A phenylalanine on a loop between two strands is the landmark of this site on a CooT family nickel-binding protein from Rhodopseudomonas. The binder is an antibody Fv, with heavy (HC) and light (LC) chains each numbered sequentially. All structures here are computed models, and all binding outcomes are predictions drawn from them.

Target sequence: MCLGTVVVTRTASASAVEVKDVTAISFEPGAVRVSTLFGDEQLFSGVSIQRIDMQKGVIVTLIEENIT

Starting binder: VH: QVQLVQSGAEMKKPGSSVKVSCKASGGTSDIIIFDWVRQAPGQGLEWMGGINLFYGIAKYAEKFQGRLTITADRATNTAYMELSSLRFEDTAIYYCARNSLDPHIGSVLAYWGQGTLVTVSS VL: DIVMTQSPLSLPVTPGEPASISCRSNQSLDREGGQIYLNWYLQRPGQSPQVLIYFVSNREPGVPDRFSGSGSGTDFTLKISRVEAEDVGVYYCMQHRKGVRTFGPGTKVDIK

In silico complex, binder last:
């Protein structure tokens, strides 16, 4: 069984942050809260959903919001 | 109020296996995680592994991979650990612990069972 | 692998005086968008461990306000503003990032 994966990409970062074993993704104003199988929780501010891939489990890609 | 009650003390011979149970009562949470921690005589706390109750998925400390199995019964809110190929150094008190009632703002290993003494001797 | 150390390993105290326990990790425990997963536990003689502090500085309900935690990065501290006789026992820090739990070796607090 594959749990969800969240990938966070920010413009200034050389590599994406990957969160595995995701059990819940909660949307808050200006932020995304990611919860994992063994109790870890992270809040990613200033991101929006770029893509949700569902072929081999759930992979959610979050990208830095463009403020114009 | 969460209460954790563990099975009774065990006397085991080297090479055998032991299975310890931990039954939780109370606690309403979207996430319930049990952890197993042992303490050899005169020593500190050593994390062995844990399990997410609802997914039935366990994670193990590298040291115990291969001889530790953690399982859970969602219907009875009970976690189990089974340690095989017992050695003298496995003599310890084995504790189960559970996350707080609110895992989003609480902590893991917040509630602890009374401990189960496992003695490995010839 | 994260390794946790504590100092001192033994801490004789006089009731009424302050006490301080240090906990260090070999890797930063800082996280983007989250609390630092560093807890403190007390194990009184003959008892199961009990949580005192979660997420570095938050007291578990029922824990007296003489206990306080602080720190970031690799260095964390538990302070007892005025030690009482009931505070005797072994204090452990624990990190719990990414589903892995790692205890420090413990600091034994005894009355002088």
């Amino acid at each position: 069984m594959c749990l969800g994966t969240v990938v966070v990409t920010r413009t200034a970062s050389a590599s994406a942050v990957e969160v595995k074993d995701v059990t819940a993704i909660s949307f808050e104003p200006g932020a995304v809260r990611v919860s994992t199988l063994f109790g870890d929780e992270q809040l990613f501010s200033g991101v929006s959903i770029q893509r949700i891939d569902m072929q081999k489990g759930v992979i959610v890609t979050l990208i830095e919001e463009n403020i114009t | 109020q969460v209460q954790l009650v563990q099975s009774g003390a065990e006397m085991k011979k080297p090479g055998s296996s032991v299975k310890v149970s931990c039954k939780a009562s109370g606690g309403t949470s979207d996430i319930i995680i049990f952890d197993w921690v042992r303490q050899a005589p005169g020593q500190g706390l050593e994390w062995m592994g844990g399990i997410n109750l609802f997914y039935g998925i366990a994670k193990y400390a590298e040291k115990f991979q291969g001889r530790l199995t953690i399982t859970a019964d969602r219907a009875t809110n009970t976690a189990y650990m089974e340690l095989s190929s017992l050695r003298f150094e496995d003599t310890a008190i084995y504790y189960c612990a559970r996350n707080s009632l609110d895992p989003h703002i609480g902590s893991v290993l917040a509630y602890w069972g009374q401990g189960t003494l496992v003695t490995v001797s010839s | 692998d994260i390794v946790m150390t504590q100092s001192p390993l033994s801490l004789p105290v006089t009731p009424g005086e302050p006490a301080s326990i240090s906990c260090r990790s070999n890797q930063s425990l800082d996280r983007e968008g989250g609390q630092i997963y560093l807890n403190w536990y007390l194990q009184r003689p003959g008892q199961s461990p009990q949580v005192l502090i979660y997420f570095v500085s938050n007291r578990e309900p029922g824990v007296p306000d003489r206990f306080s935690g602080s720190g970031s990065g690799t260095d964390f501290t538990l302070k007892i503003s005025r030690v009482e006789a009931e505070d005797v026992g072994v204090y452990y820090c624990m990190q719990h990032r990414k589903g892995v739990r790692t205890f420090g070796p413990g600091t034994k607090v005894d009355i002088k």

Binder residues carry HC or LC; unmarked residues belong to the target. Initially, HC Ile33 and HC Lys59 rest against that phenylalanine, Phe38, while HC Asn52, HC Tyr55 and HC Ile57 gather around Leu37. The light chain hydrogen-bonds along the backbone from Phe38 to Leu43. Each candidate is built on the running best and compared with it, beginning with the starting binder.

LC Glu32 forms a salt bridge with Arg10, makes a backbone hydrogen bond to Gln42 and lies against Phe44. Does LC E32R compromise recognition of the target? No, predicted recognition is about the same, and the running best stands. The arginine only grazes Val17 and Gln42. Since reversing the charge costs so little, the salt bridge probably contributes little.

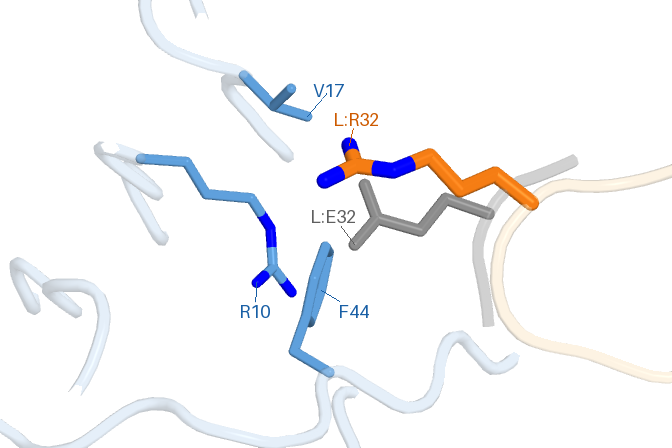
LC E32R with Arg10, Val17 and Phe44, showing the old side chain in gray, the new one in orange and target residues in blue. Only one of the repeated predictions is pictured each time, with dashes for its possible hydrogen bonds; a bond that most other predictions lack is treated as absent in the text.

HC Ala58 just brushes Phe38. Assume HC A58R were introduced: is binding predicted to drop? Yes, it is, and the swap is discarded. The model cannot place this binder with confidence, so its contacts are unknown. A long, charged side chain may fit poorly among the residues that surround Leu37 and Phe38.

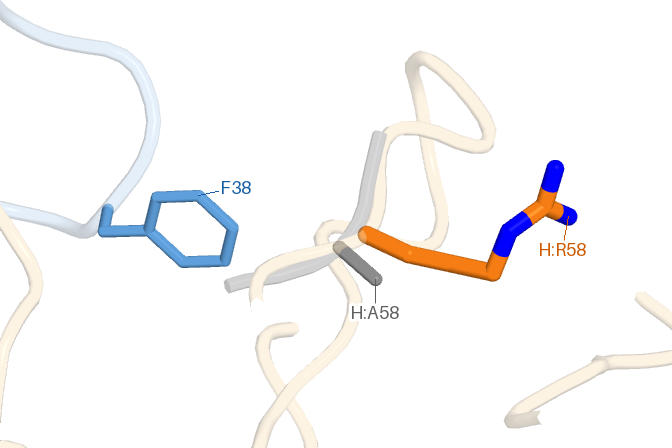
HC A58R beside Phe38.

HC His104 grazes Glu41, LC Gly33 pairs backbone to backbone with Leu43, and LC Arg101 hydrogen-bonds to the Phe38 backbone. How would you characterise the effect of HC H104R + LC G33D + LC R101Y? It is unfavourable: predicted binding suffers, and none is kept. No reliable pose emerges, and with the swaps arriving together, the loss cannot be assigned to any one.

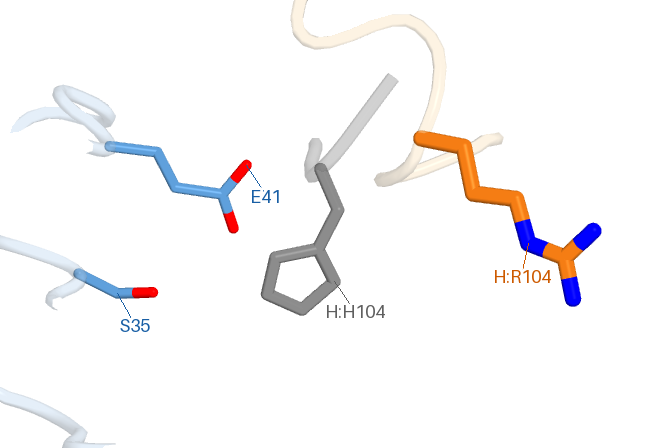
HC H104R with Ser35 and Glu41, the variant laid onto the earlier design's pose.

LC Arg31 hydrogen-bonds to the backbone of Glu41. Does LC R31H compromise recognition? No, modelled recognition is essentially unaffected, leaving the running best unchanged. The histidine instead lies against Gln42 and hydrogen-bonds to it, so one polar contact seems to substitute for another.

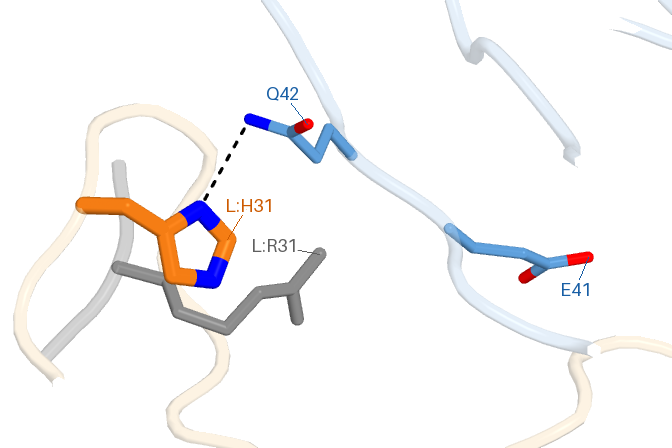
LC R31H with Glu41 and Gln42.

LC Gly33 has no side chain and holds Leu43 through its backbone. Assume LC G33I were introduced: is binding predicted to drop? No, it is predicted to stay level, and glycine remains. The isoleucine presses against Leu43, and HC Tyr55 gains a hydrogen bond to the Cys2 backbone. However, the backbone pairing disappears, and LC Glu32 loses its bond to Gln42 and its contact with Phe44. The gains and losses plausibly cancel.

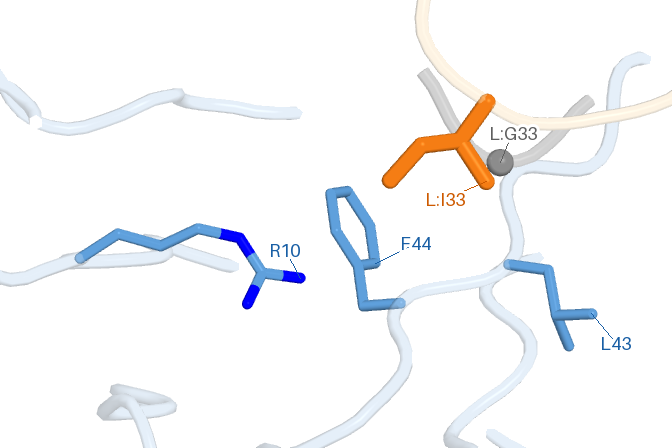
LC G33I with Arg10, Leu43 and Phe44.

HC Ser107 and LC Glu60 have no steady target contact, while LC Gly33 still pairs with Leu43. What is the effect of HC S107T + LC G33N + LC E60Q? It is favourable: predicted binding improves, and this candidate becomes the running best. LC Asn33 keeps the backbone pairing and adds packing against Gln42 and Phe44, while LC Glu32 gives up its hold on Arg10, Gln42 and Phe44. HC Thr107 and LC Gln60 make no lasting contact. The asparagine is a tempting explanation, but its contribution is not isolated.

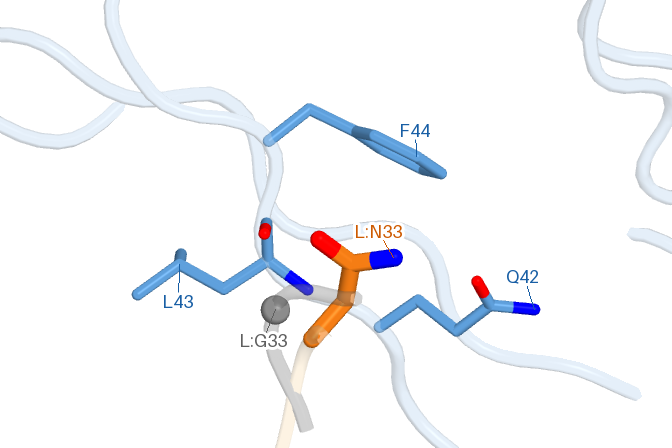
LC G33N with Gln42, Leu43 and Phe44.

HC Ile57 rests on Leu37, LC Arg31 bonds to the Glu41 backbone, and LC Asn33 lies along Gln42, Leu43 and Phe44. Does HC I57W + LC R31Y + LC N33T compromise recognition? Yes, predicted recognition falls sharply, and the candidate is dropped. Its placement on the target is uncertain. Bulky rings may crowd the interface, or the asparagine may be missed.

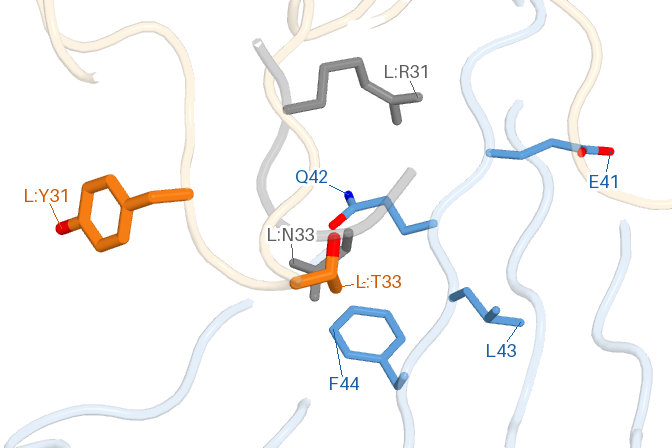
LC N33T and LC R31Y with Glu41, Gln42, Leu43 and Phe44.

Assume LC N33V alone were introduced, replacing the asparagine that pairs with Leu43 and touches Gln42 and Phe44. Is binding predicted to drop? Yes, so asparagine stays. No dependable pose is found. Asparagine, like glycine, can adopt backbone conformations that valine and isoleucine resist, which may help it pair with Leu43. Isoleucine lost that pairing too, although it found compensating contacts.

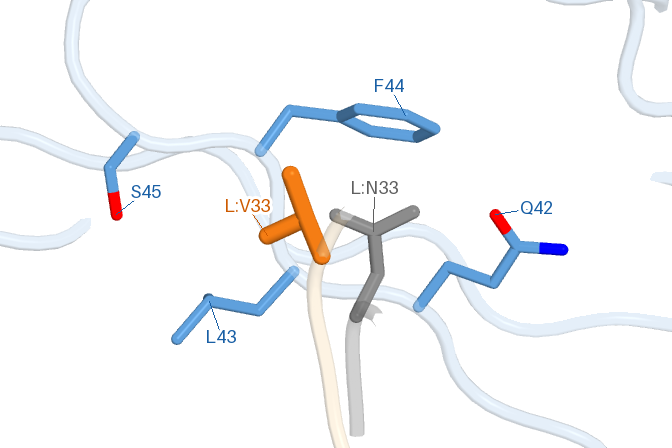
LC N33V with Gln42, Leu43, Phe44 and Ser45.

In the running best, HC His104 leans on Arg33. How would you characterise HC H104R by itself? It is neutral: predicted binding is about unaltered, and histidine is retained. The arginine finds no steady partner, so the contact with Arg33 appears dispensable. This also hints that the LC swaps caused the loss when they accompanied HC H104R, though the background has since changed.

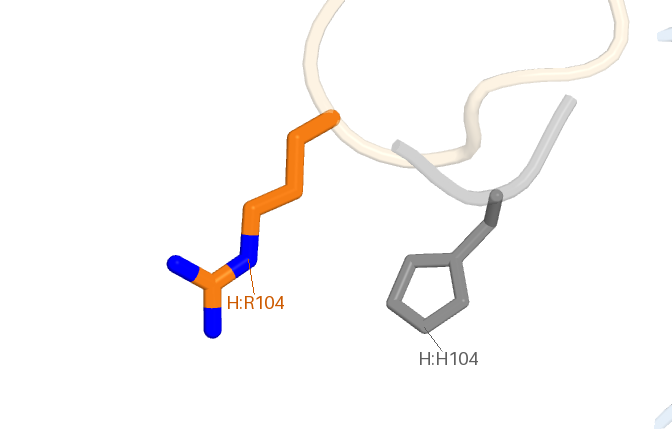
HC H104R, with the old binder laid onto the new pose and no target residue close enough to draw.

HC Tyr55 spreads across Met1, Leu3, Thr23 and Leu37, LC Asn33 sits along Gln42 to Phe44, and LC Arg101 bonds to the Phe38 backbone. Does HC Y55M + LC N33F + LC R101I compromise recognition? Yes, computed recognition weakens, and the running best holds. The model settles on no trustworthy arrangement. Each swap removes a side chain well suited to hydrogen bonding, but their individual costs are unknown.

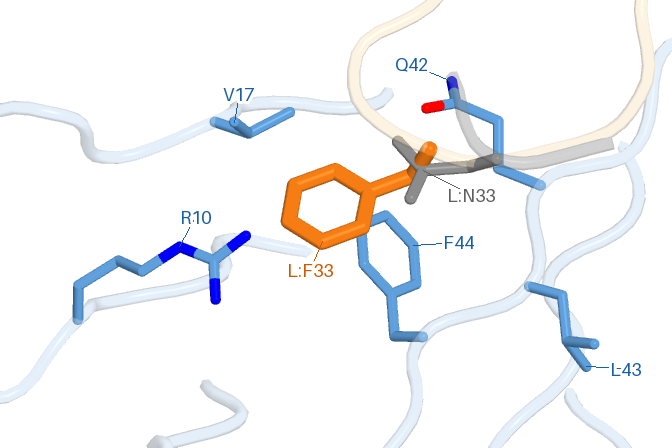
LC N33F with Arg10, Val17, Gln42, Leu43 and Phe44.

HC Ile33 packs against Phe38, which HC Ile51 and HC Ala58 only skim. Assume HC I33V + HC I51L + HC A58S were introduced: is binding predicted to drop? Yes, and all are set aside. The pose is too uncertain to read. Although each swap is conservative, together they may loosen the nonpolar fit around the ring.

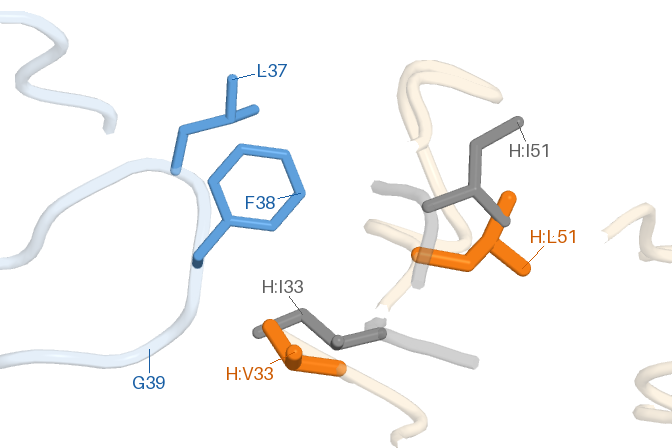
HC I33V and HC I51L with Leu37, Phe38 and Gly39.

HC Ile105 has no steady contact, LC Gly99 lightly touches Phe38 and Asp40, and LC Arg101 bonds to the Phe38 backbone. What is the effect of HC I105T + LC G99R + LC R101Q? It is strongly unfavourable: predicted binding suffers greatly, and nothing carries forward. There is no convincing pose. Arginine may need more room than the glycine site offers, though the other swaps could also be responsible.

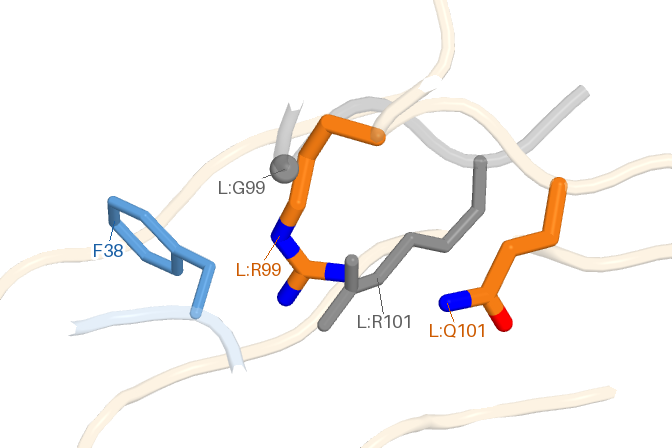
LC G99R and LC R101Q beside Phe38.

HC Lys59 lies against Phe38, LC Asn33 meets Gln42 to Phe44, and LC Gly99 skims Phe38 and Asp40. Does HC K59F + LC N33Y + LC G99N compromise recognition? Yes, predicted recognition is far poorer, and the running best stays. The binder cannot be confidently positioned. Added bulk on both sides of the interface is a possible cause.

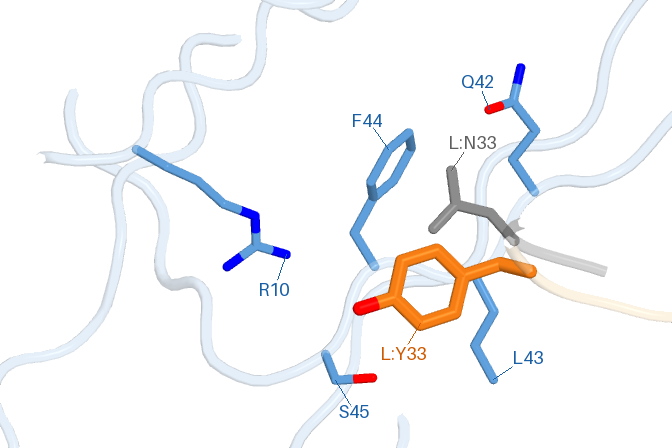
LC N33Y with Arg10, Gln42, Leu43, Phe44 and Ser45, the variant laid onto the earlier design's pose.

HC Gly106, in the third heavy-chain loop, has no steady contact with the target. Assume HC G106A were introduced: is binding predicted to drop? No, it is predicted to rise greatly, making this the running best. The alanine itself only grazes Gly39, but HC His104 now packs against Glu41 and hydrogen-bonds to it, and HC Thr107 settles on Gly39. LC Arg101 loses its bond to Phe38. Alanine restricts the backbone more than glycine does, so it may steady the loop in a shape that brings its neighbours to the target.

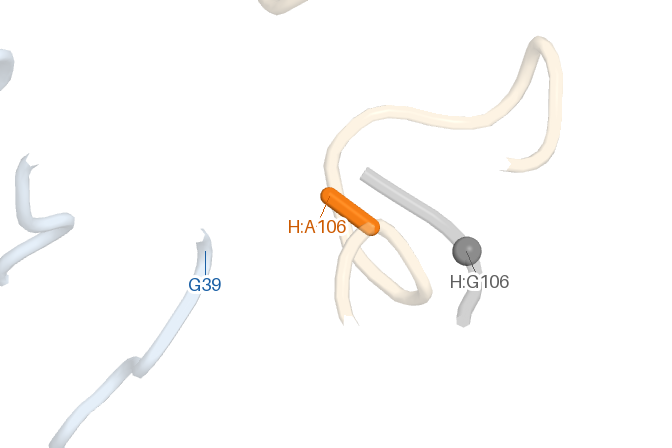
HC G106A beside Gly39, with the old binder laid onto the new pose.

HC Ile57 packs against Leu37, while HC Pro103 just reaches Glu41 and LC Arg97 just reaches Asp40. How would you characterise HC I57G + HC P103L + LC R97E? It is unfavourable: predicted binding suffers, and the swaps are left behind. HC Gly57 loses Leu37 and merely brushes Phe38, while HC Leu103 and LC Glu97 keep their predecessors' faint contacts. Lost packing, a looser loop or an acid near Asp40 could each contribute.

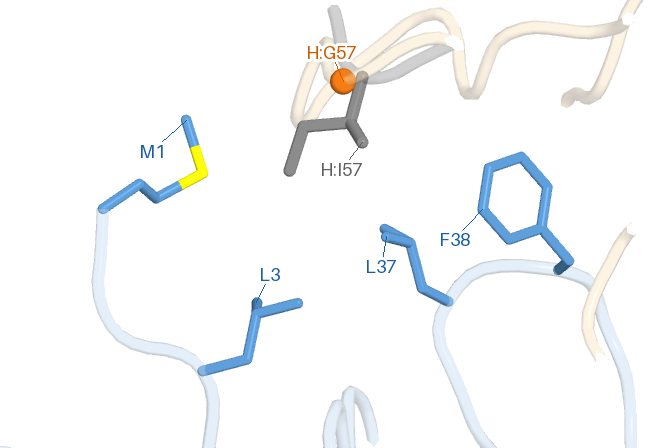
HC I57G with Met1, Leu3, Leu37 and Phe38.

HC Ile31 skims Thr36 through Gly39, and LC Gly99 skims Phe38 and Asp40. HC Tyr55 covers Met1, Leu3, Thr23 and Leu37, and now also bonds to the Cys2 backbone. Does HC I31M + HC Y55L + LC G99N compromise recognition? Yes, predicted recognition drops steeply, and the candidate is discarded. HC Met31 packs against Gly39, LC Asn99 against Phe38 and HC Ile57 against Leu3, but HC Leu55 keeps only Met1. LC His96 also loses contact with Phe38, and LC Lys98 its backbone bond to Asp40. The new packing apparently cannot offset these losses.

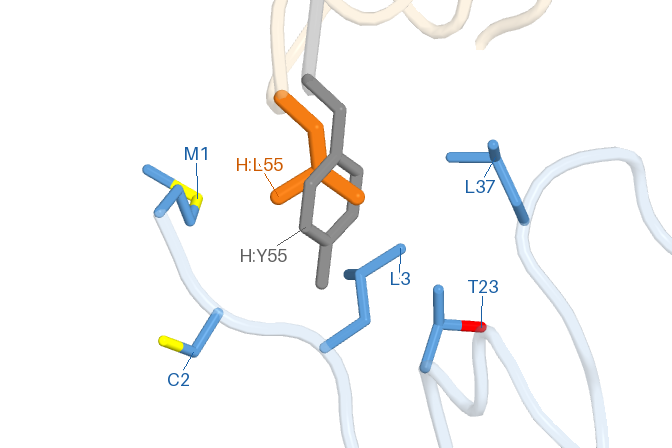
HC Y55L with Met1, Cys2, Leu3, Thr23 and Leu37.

The overall best carries HC G106A + HC S107T + LC G33N + LC E60Q. It is predicted to bind far better than the start, with moderate confidence in its modelled interface.

Final binder: VH: QVQLVQSGAEMKKPGSSVKVSCKASGGTSDIIIFDWVRQAPGQGLEWMGGINLFYGIAKYAEKFQGRLTITADRATNTAYMELSSLRFEDTAIYYCARNSLDPHIATVLAYWGQGTLVTVSS VL: DIVMTQSPLSLPVTPGEPASISCRSNQSLDRENGQIYLNWYLQRPGQSPQVLIYFVSNRQPGVPDRFSGSGSGTDFTLKISRVEAEDVGVYYCMQHRKGVRTFGPGTKVDIK

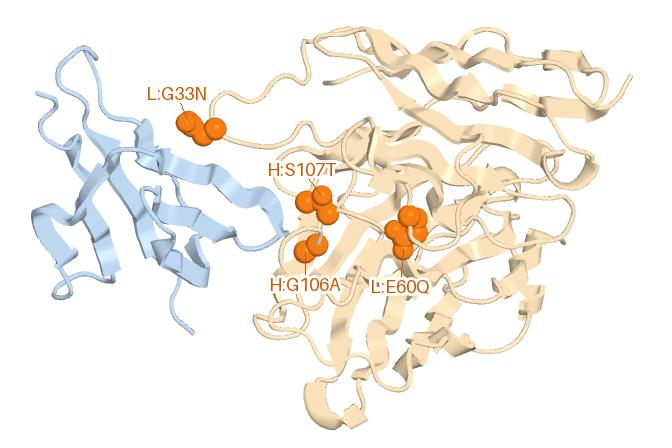
The whole final complex, with the target pale blue, the binder pale orange and side chains that differ from the start as orange spheres.

The predictions favour a close nonpolar fit around Leu37 and Phe38, supplied by HC Ile33, HC Ile57, the long side chain of HC Lys59 and LC His96, with HC Asn52 bonding to the Leu37 backbone. Tyrosine suits HC position 55, where it both covers the patch around Met1 and Leu3 and bonds to Cys2.

From Asp40 to Leu43, they favour hydrogen-bonding partners: LC His96 and LC Lys98 at Asp40, LC Arg31, LC Tyr37 and HC His104 at Glu41, and LC Asn33 pairing with Leu43. The clearest single gain is alanine at HC position 106, which appears to help HC His104 and HC Thr107 engage. The salt bridge to Arg10 seems unnecessary.

They disfavour arginine at HC position 58 and valine at LC position 33. Replacing HC Tyr55, HC Ile57, LC Gly99 or LC Arg101 also accompanies predicted losses, but those positions change only in combinations, so the case for keeping each is less certain.